The target is a DUF4926 domain-containing protein from Gemmatimonadota, or one domain of it: MRYATIVEMLDYAGGHDQVVRITTTDDYQVTGIPTSVDTDPEALEVYLRPVGAEDTEIAVLLTHIKDVQIT

The starting design is a 94-residue minibinder: SRAQRIVNRIAERAIEIAREAGGFKLRLRFSEDPDAEGGPRDQLTLFVRAKDGSEPYRAPPAPLPESPDEAAIEEAARRIREAIREFYAELRRR

Backbone model:
């Protein structure tokens, strides 16, 4: 999946409170709702709130994402 | 990536800890320390904030464990609990 499409899908899902399944370049999967996407070259990360976690966010590096699926 | 897997293992423990304590949000950020000896190294920074507050407590960055073994994950959990305690200590001073 192209980088621009990844960013667009994460922004869309975050704006609609939709859960995404992110597949990393080494085929690891992370699931959650995007809370912020930072395309600043010094950051390049998306924060996810995992399903079932109301109070925890984790960073995923945008350059490590190969696929995003809205569920 | 290997770093993302380790962060996610730590995040599973952070979720459990947050459910026990409540009243705050946790953010787990990992980044590369470009100035580390021996070259850039991954590090983990923990942020704790009140759900309605604007200024988070930021714990000092610490090296990300190189493997996701049980000892490394338990040490990360200890640091998360310490960050939460420091956050509440700071709130009491207000």
């Amino acid at each position: 999946m192209r980088y621009a499409t990844i960013v667009e899908m994460l922004d869309y899902a975050g704006g609609h409170d939709q859960v995404v399944r992110i597949t990393t370049t080494d085929d690891y999967q992370v699931t959650g709702i995007p809370t912020s996407v930072d395309t600043d070259p010094e950051a390049l990360e998306v924060y996810l709130r995992p399903v079932g976690a109301e109070d925890t966010e984790i960073a995923v590096l945008l350059t490590h994402i190969k696929d995003v699926q809205i569920t | 990536s290997r770093a993302q897997r380790i962060v996610n293992r730590i995040a599973e423990r952070a979720i459990e800890i947050a459910r026990e304590a409540g009243g705050f949000k946790l953010r787990l950020r990992f980044s590369e320390d470009p100035d580390a000896e021996g070259g850039p190294r991954d590090q983990l920074t923990l942020f704790v904030r009140a759900k309605d507050g604007s200024e988070p407590y930021r714990a000092p960055p610490a090296p990300l464990p190189e493997s996701p073994d049980e000892a490394a994950i338990e040490e990360a959990a200890r640091r998360i609990r310490e960050a939460i305690r420091e956050f509440y200590a700071e709130l009491r001073r207000r």

The site centres on a strand edge of the target, where binder Leu26 and Leu28 form backbone hydrogen bonds along target Asp55, Glu57 and Ala59. The binder's first helix lies alongside, reaching from target Tyr28 to the loop around Ala53. Target Asp26, Glu45, Asp55 and Glu57 make the surface acidic, and each meets a basic binder residue.

All structures and binding effects here are computed, not measured. Each variant adds two binder mutations to the parent sequence, the best design so far, so an outcome belongs to the pair.

After A18V+F24I, is the binder predicted to attach better than before?

Result: Yes, it should attach far better. In the helix, Ala18 only grazes target Thr56, whereas Val18 packs against target Asp55. Position 24, in the first strand, just brushes that aspartate with either side chain. Valine may fill a gap, though removing the bulky phenylalanine could matter too. This variant becomes the parent sequence.

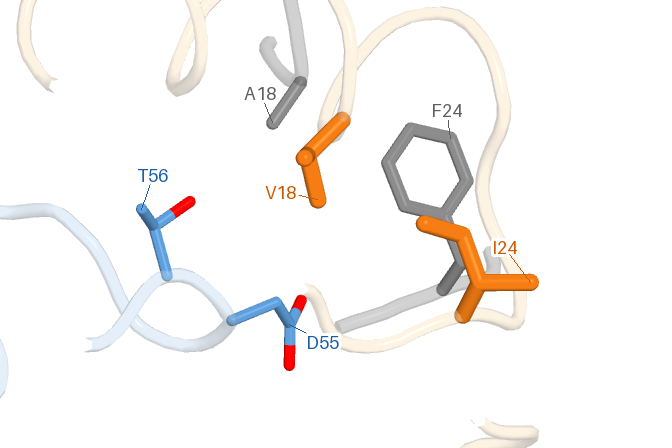
A18V+F24I beside target Asp55 and Thr56, with old side chains gray, new ones orange and target residues blue. These views use one predicted model apiece and draw its polar contacts as dashes; the text follows the consensus of the predictions, so the two can differ.

Suppose R27V+L28K were present. Would this be a poorer binder?

Result: Yes, a far poorer one is predicted. In the parent, Arg27 rests on target Tyr47 and forms a salt bridge with target Glu57, while Leu28 pairs with the target's backbone. The variant has no reliable placement, plausibly because valine cannot make that bridge and lysine puts charge at a hydrophobic position.

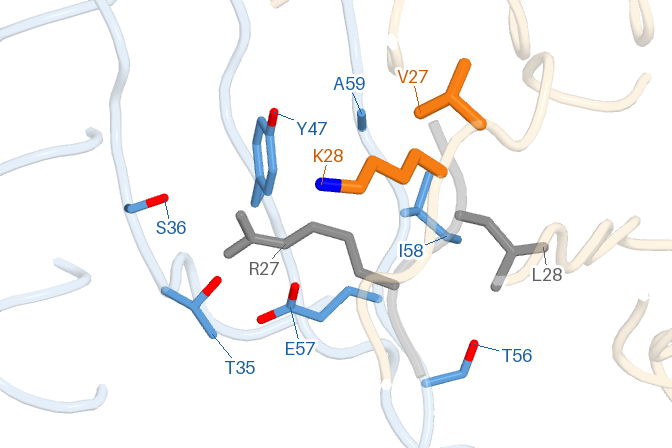
R27V+L28K near target Tyr47, Glu57, Ile58 and Ala59.

Might the F30I+D42L variant be expected to bind more poorly?

Result: Yes, much poorer binding is expected. Phe30 lies against target Ala59 and Leu61, which the smaller isoleucine hardly reaches. Position 42, in the second strand, has no lasting target contact either way. New contacts at the binder's N-terminus apparently fail to compensate for the ring.

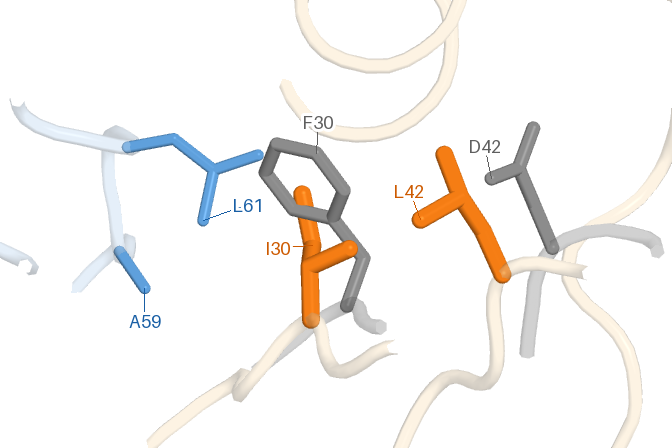
F30I+D42L with target Ala59 and Leu61.

Judge the L26D+R27M variant: does binding drop?

Result: Yes, predicted binding drops sharply, and no dependable bound arrangement emerges. Leu26 pairs with the backbone of target Asp55 and Glu57, so an aspartate here may be repelled. Methionine also lacks the charge that Arg27 offers target Glu57.

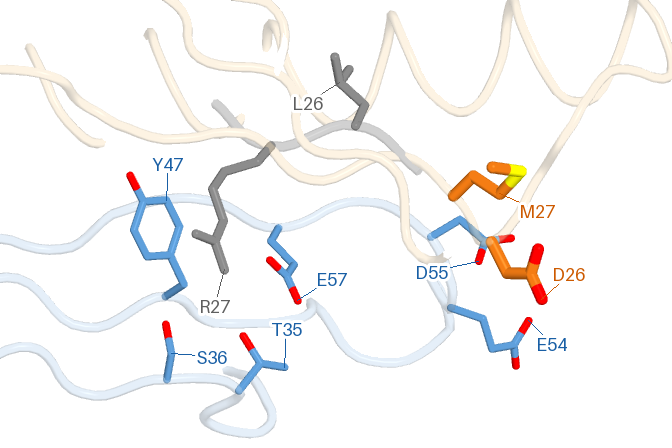
L26D+R27M overlaid on the parent's pose, near target Tyr47, Asp55 and Glu57.

What does R19T+F30Y do to affinity?

Result: Predicted affinity decreases greatly. In the parent, helix residue Arg19 only skims target Gly52, while Phe30 meets target Ala59 and Leu61. Tyrosine's hydroxyl may suit that nonpolar patch badly, but the variant's position is too uncertain to tell.

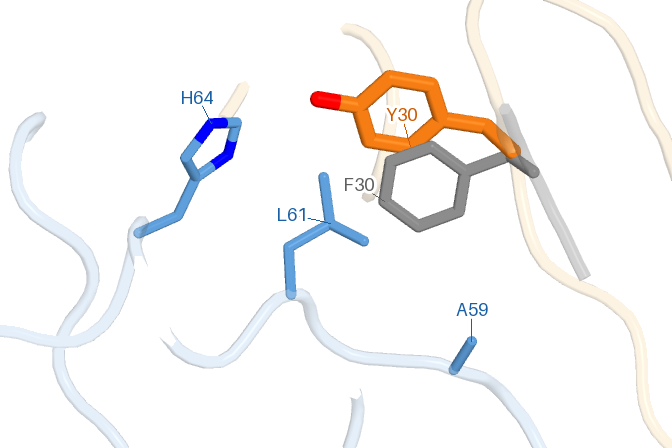
F30Y overlaid on the parent's pose, near target Ala59, Leu61 and His64.

For I15R+R29E, which way does binding move, if at all?

Result: Downward, as modelled binding deteriorates. Ile15 packs against target Ala53 and Thr56; Arg15 keeps the alanine contact and hydrogen-bonds to the backbone of target Gly52. Glu29 hydrogen-bonds to target Tyr47, but replaces Arg29's salt bridge to target Glu45 with a meeting of like charges, a likely cost.

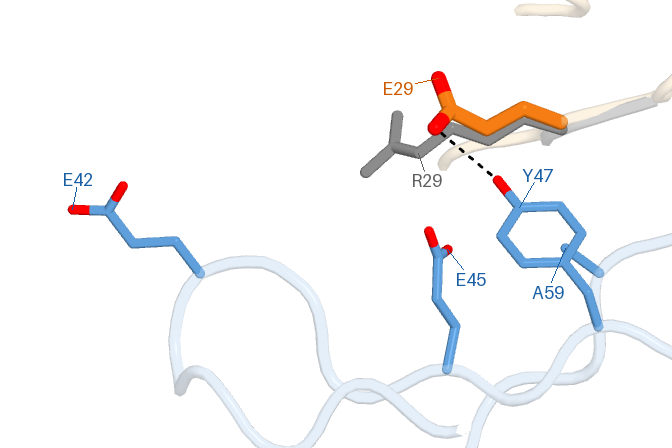
R29E among target Glu42, Glu45 and Tyr47.

With R27N+L28V, should the binder attach better?

Result: No, it is predicted to attach far less well, with no convincing docked position. Asparagine cannot reproduce Arg27's salt bridge to target Glu57. Valine could in principle keep Leu28's backbone bonds, so any harm from it may come from side-chain shape.

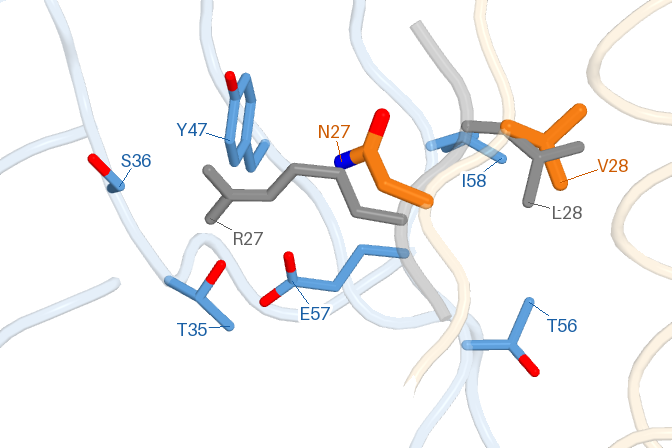
R27N+L28V near target Tyr47, Glu57 and Ile58.

Suppose the binder carried S1F+K51R. Would it bind more weakly?

Result: Yes, far more weakly in the prediction. Ser1 has a backbone hydrogen bond with target Asp26, and loop residue Lys51 a salt bridge with target Asp55. The variant cannot be placed reliably, and since the replacements could preserve both interactions, the contacts leave this unexplained.

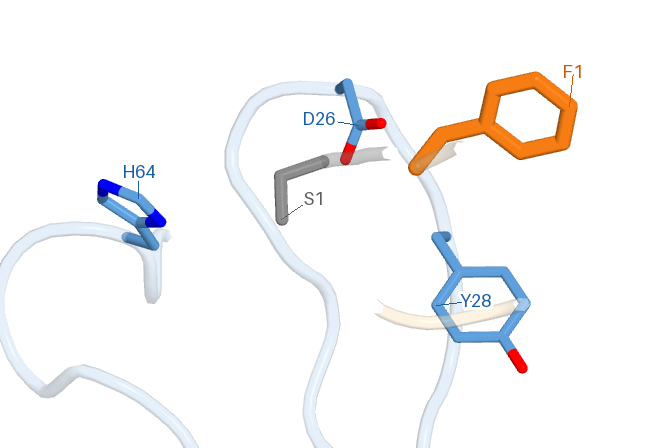
S1F overlaid on the parent's pose, near target Asp26, Tyr28 and His64.

Might N8W+L26R be expected to weaken binding?

Result: Yes, a large loss is expected, and the bound geometry is unresolved. Asn8 hydrogen-bonds to target Tyr28 and fits against it and target Val30, where tryptophan may be too large. Arginine may also unsettle the pairing strand at Leu26, despite the acidic surroundings.

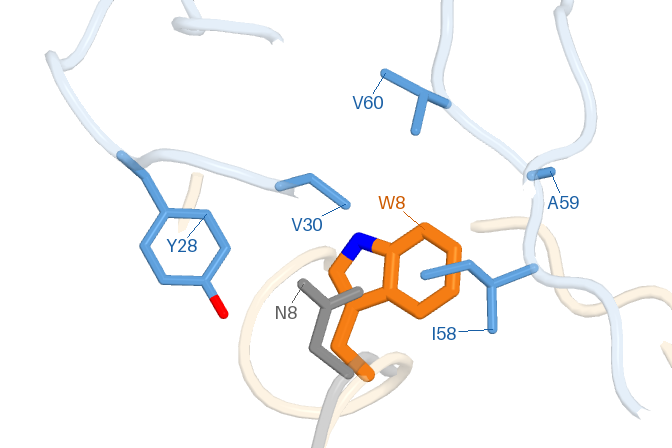
N8W overlaid on the parent's pose, near target Tyr28, Val30 and Ile58.

Judge R27N+F30V: does binding fall?

Result: Yes, computed binding falls steeply. Asn27 stays against target Tyr47 but trades the salt bridge with target Glu57 for a hydrogen bond. Val30 loses the ring's hold on target Ala59 and Leu61. The helix seems to loosen too, as Arg5 loses its bridge to target Asp26 and Asn8 its packing on target Tyr28 and Val30.

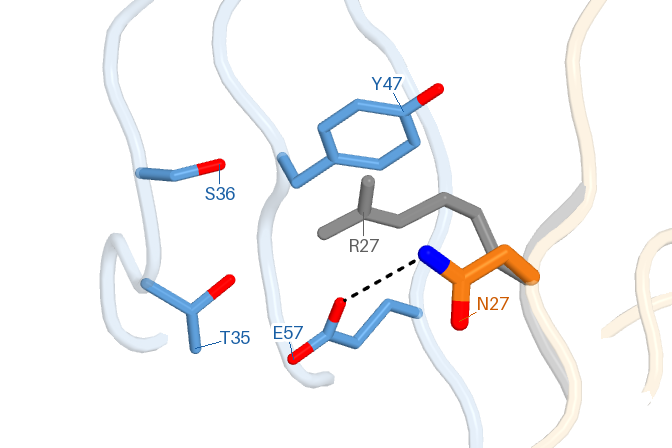
R27N beside target Tyr47 and Glu57.

How does R5E+L26Y affect affinity?

Result: Modelled affinity decreases greatly, leaving no trustworthy complex. Arg5 bridges to target Asp26 and leans on target Tyr28, so glutamate probably turns attraction into repulsion. Tyrosine's bulk may also disturb the backbone pairing at binder position 26.

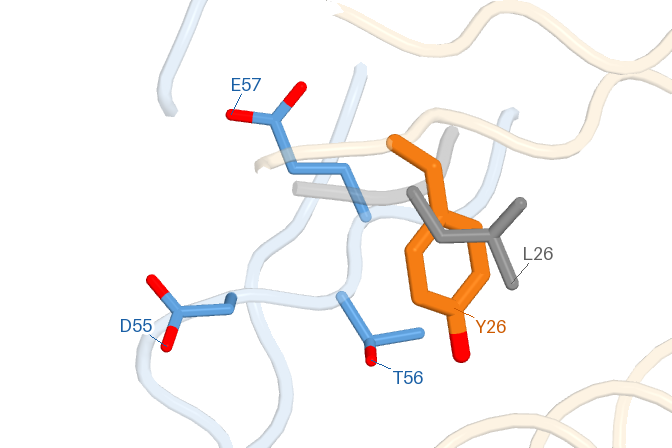
L26Y overlaid on the parent's pose, near target Asp55, Thr56 and Glu57.

For N8S+I24V, what is the direction of any change?

Result: Upward, as predicted binding improves. Ser8 still packs against target Tyr28, without asparagine's hydrogen bond or its contact with target Val30. Val24, like isoleucine, scarcely meets target Asp55. The contacts do not explain the gain, though smaller side chains may fit more easily. This variant becomes the parent sequence.

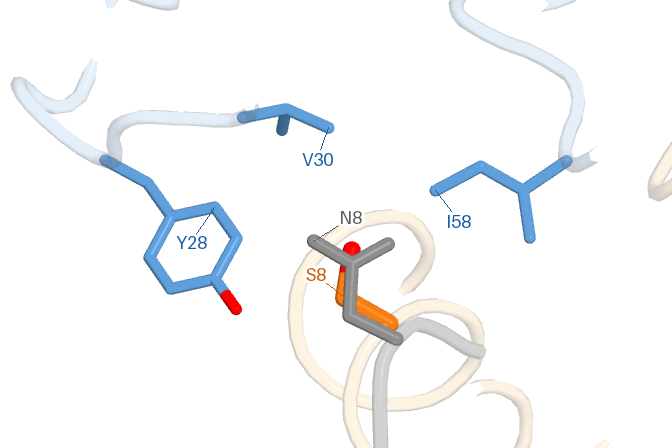
N8S near target Tyr28, Val30 and Ile58.

After V18L+V24F, does the binder attach better?

Result: No, it is expected to attach far less well and has no well-defined placement. Val18 sits against target Asp55, with Val24 just within reach of it. Enlarging both may crowd this corner of the interface.

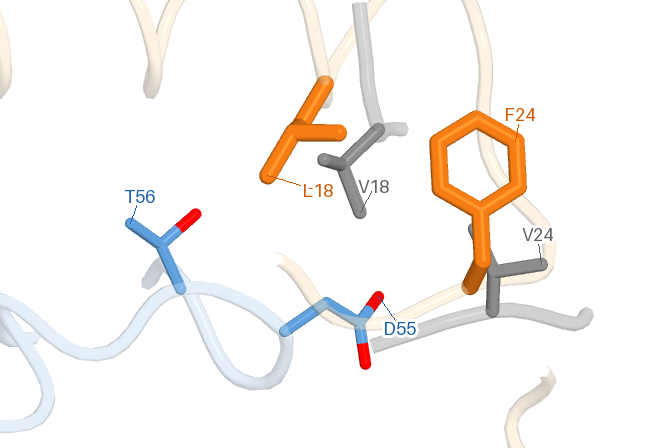
V18L+V24F beside target Asp55 and Thr56.

Suppose S8E+E37P were present. Would the binder be poorer?

Result: Yes, a poorer one is predicted. Glu8 gives up serine's contact with target Tyr28, while loop position 37 has no steady contact either way. The binder shifts, gaining strand contacts with target Ile58 and Ala59 but losing the hydrogen bonds from its Ser1 and Gln4. A longer, charged residue may fit position 8 badly.

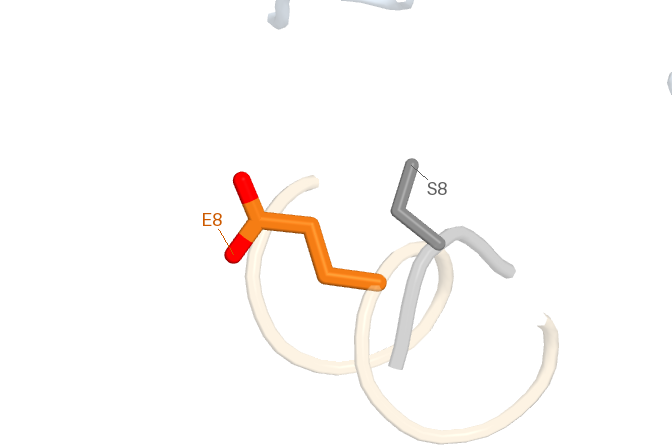
S8E, with the parent binder laid onto the variant's pose.

Might S1K+F30M be expected to bind more poorly?

Result: Yes, far poorer binding is expected. Lys1 loses serine's backbone hydrogen bond with target Asp26, and Met30 merely brushes target Leu61 and His64, suggesting that a flexible chain substitutes poorly for the ring. Binder Gln4 also loses its hydrogen bond to target Ala59, and Arg5 its salt bridge.

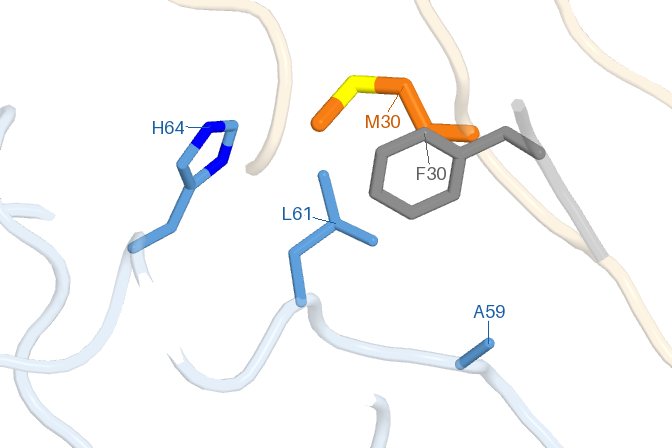
F30M near target Ala59, Leu61 and His64.

Judge Q4L+I15L: does binding drop?

Result: Yes, predicted binding drops a long way, with no credible pose. Gln4 nestles against target Tyr28, Val30 and Val60 and hydrogen-bonds to the backbone of target Ala59, which leucine's side chain cannot do. Ile15 fits target Pro50, Ala53 and Thr56, where different branching may also matter.

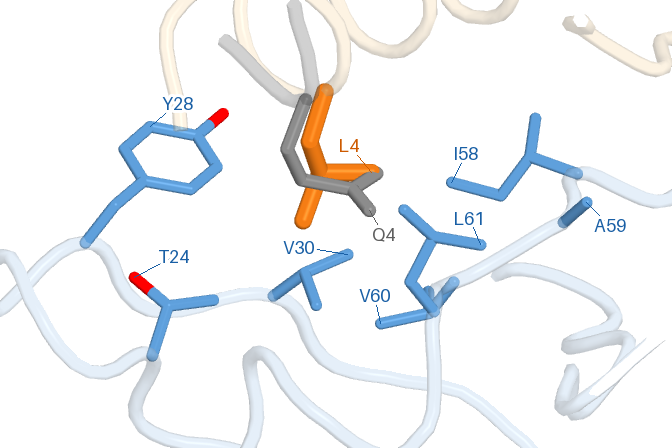
Q4L among target Tyr28, Val30, Ala59 and Val60.

What is the effect of V24I+F30I on affinity?

Result: Computed affinity decreases. Position 24 remains at the fringe of target Asp55, while Ile30 only grazes target Glu45, Ala59 and Leu61. Binder Ile15 also leaves target Pro50. Losing the ring's packing is again a plausible cause.

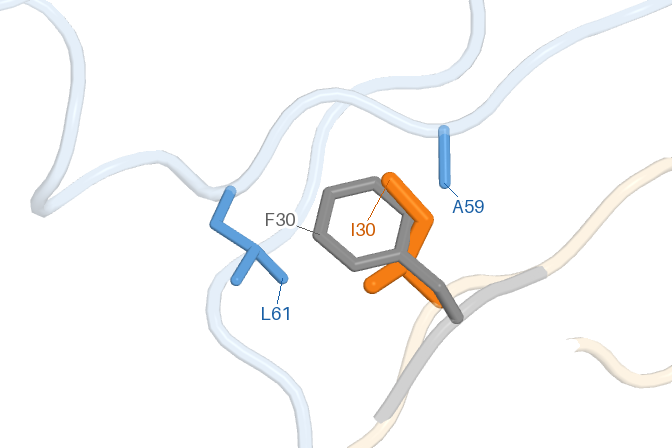
F30I beside target Ala59 and Leu61.

For L26M+R29L, which way does binding go?

Result: Downward, with a large predicted loss. Met26 preserves the backbone pairing, but Leu29 exchanges arginine's contacts with target Glu45 and Tyr47 for packing against target Ala59. Binder Gln4 loses its hydrogen bond and much of its packing. New contacts from binder Val7 and Phe30 apparently cannot offset this and the missing salt bridge.

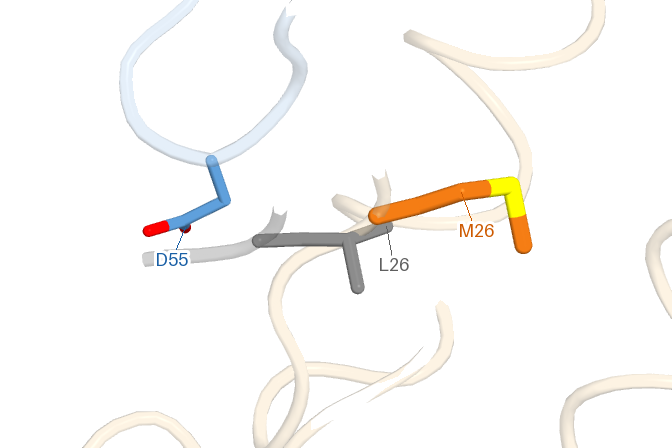
L26M beside target Asp55.

The best design overall carries N8S+A18V+F24V and is predicted to bind far better than the start, with a confidently modelled interface: SRAQRIVSRIAERAIEIVREAGGVKLRLRFSEDPDAEGGPRDQLTLFVRAKDGSEPYRAPPAPLPESPDEAAIEEAARRIREAIREFYAELRRR

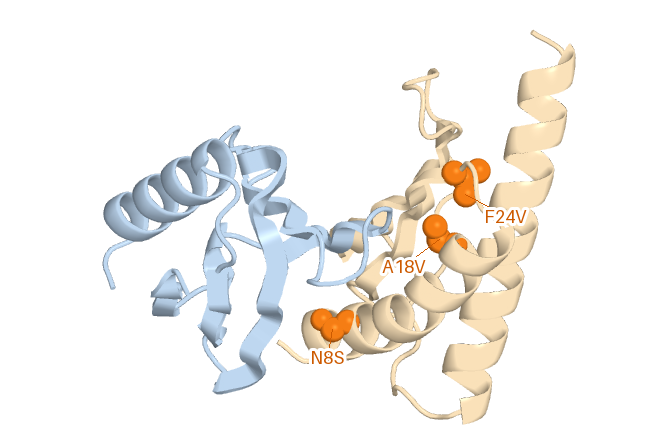
The final complex, with the target pale blue, the binder pale orange and side chains that differ from the start as orange spheres.

What does this target want from a binder? The predictions favor a strand that pairs with target Asp55, Glu57 and Ala59 through binder Leu26 and Leu28, with Phe30 covering target Ala59 and Leu61. They favor positive charges at binder Arg5, Arg27, Arg29 and Lys51, facing target Asp26, Glu57, Glu45 and Asp55 respectively. On the binder's helix they favor a hydrogen-bonding Gln4, a small Ser8 and branched Ile15 and Val18, with a compact Val24 on the strand nearby.

Because the mutations come in pairs, each preference is an inference. Still, the predictions argue against removing or reversing those positive charges, replacing the binder's Phe30, putting charge at its positions 26 or 28, and crowding its positions 8, 18 and 24.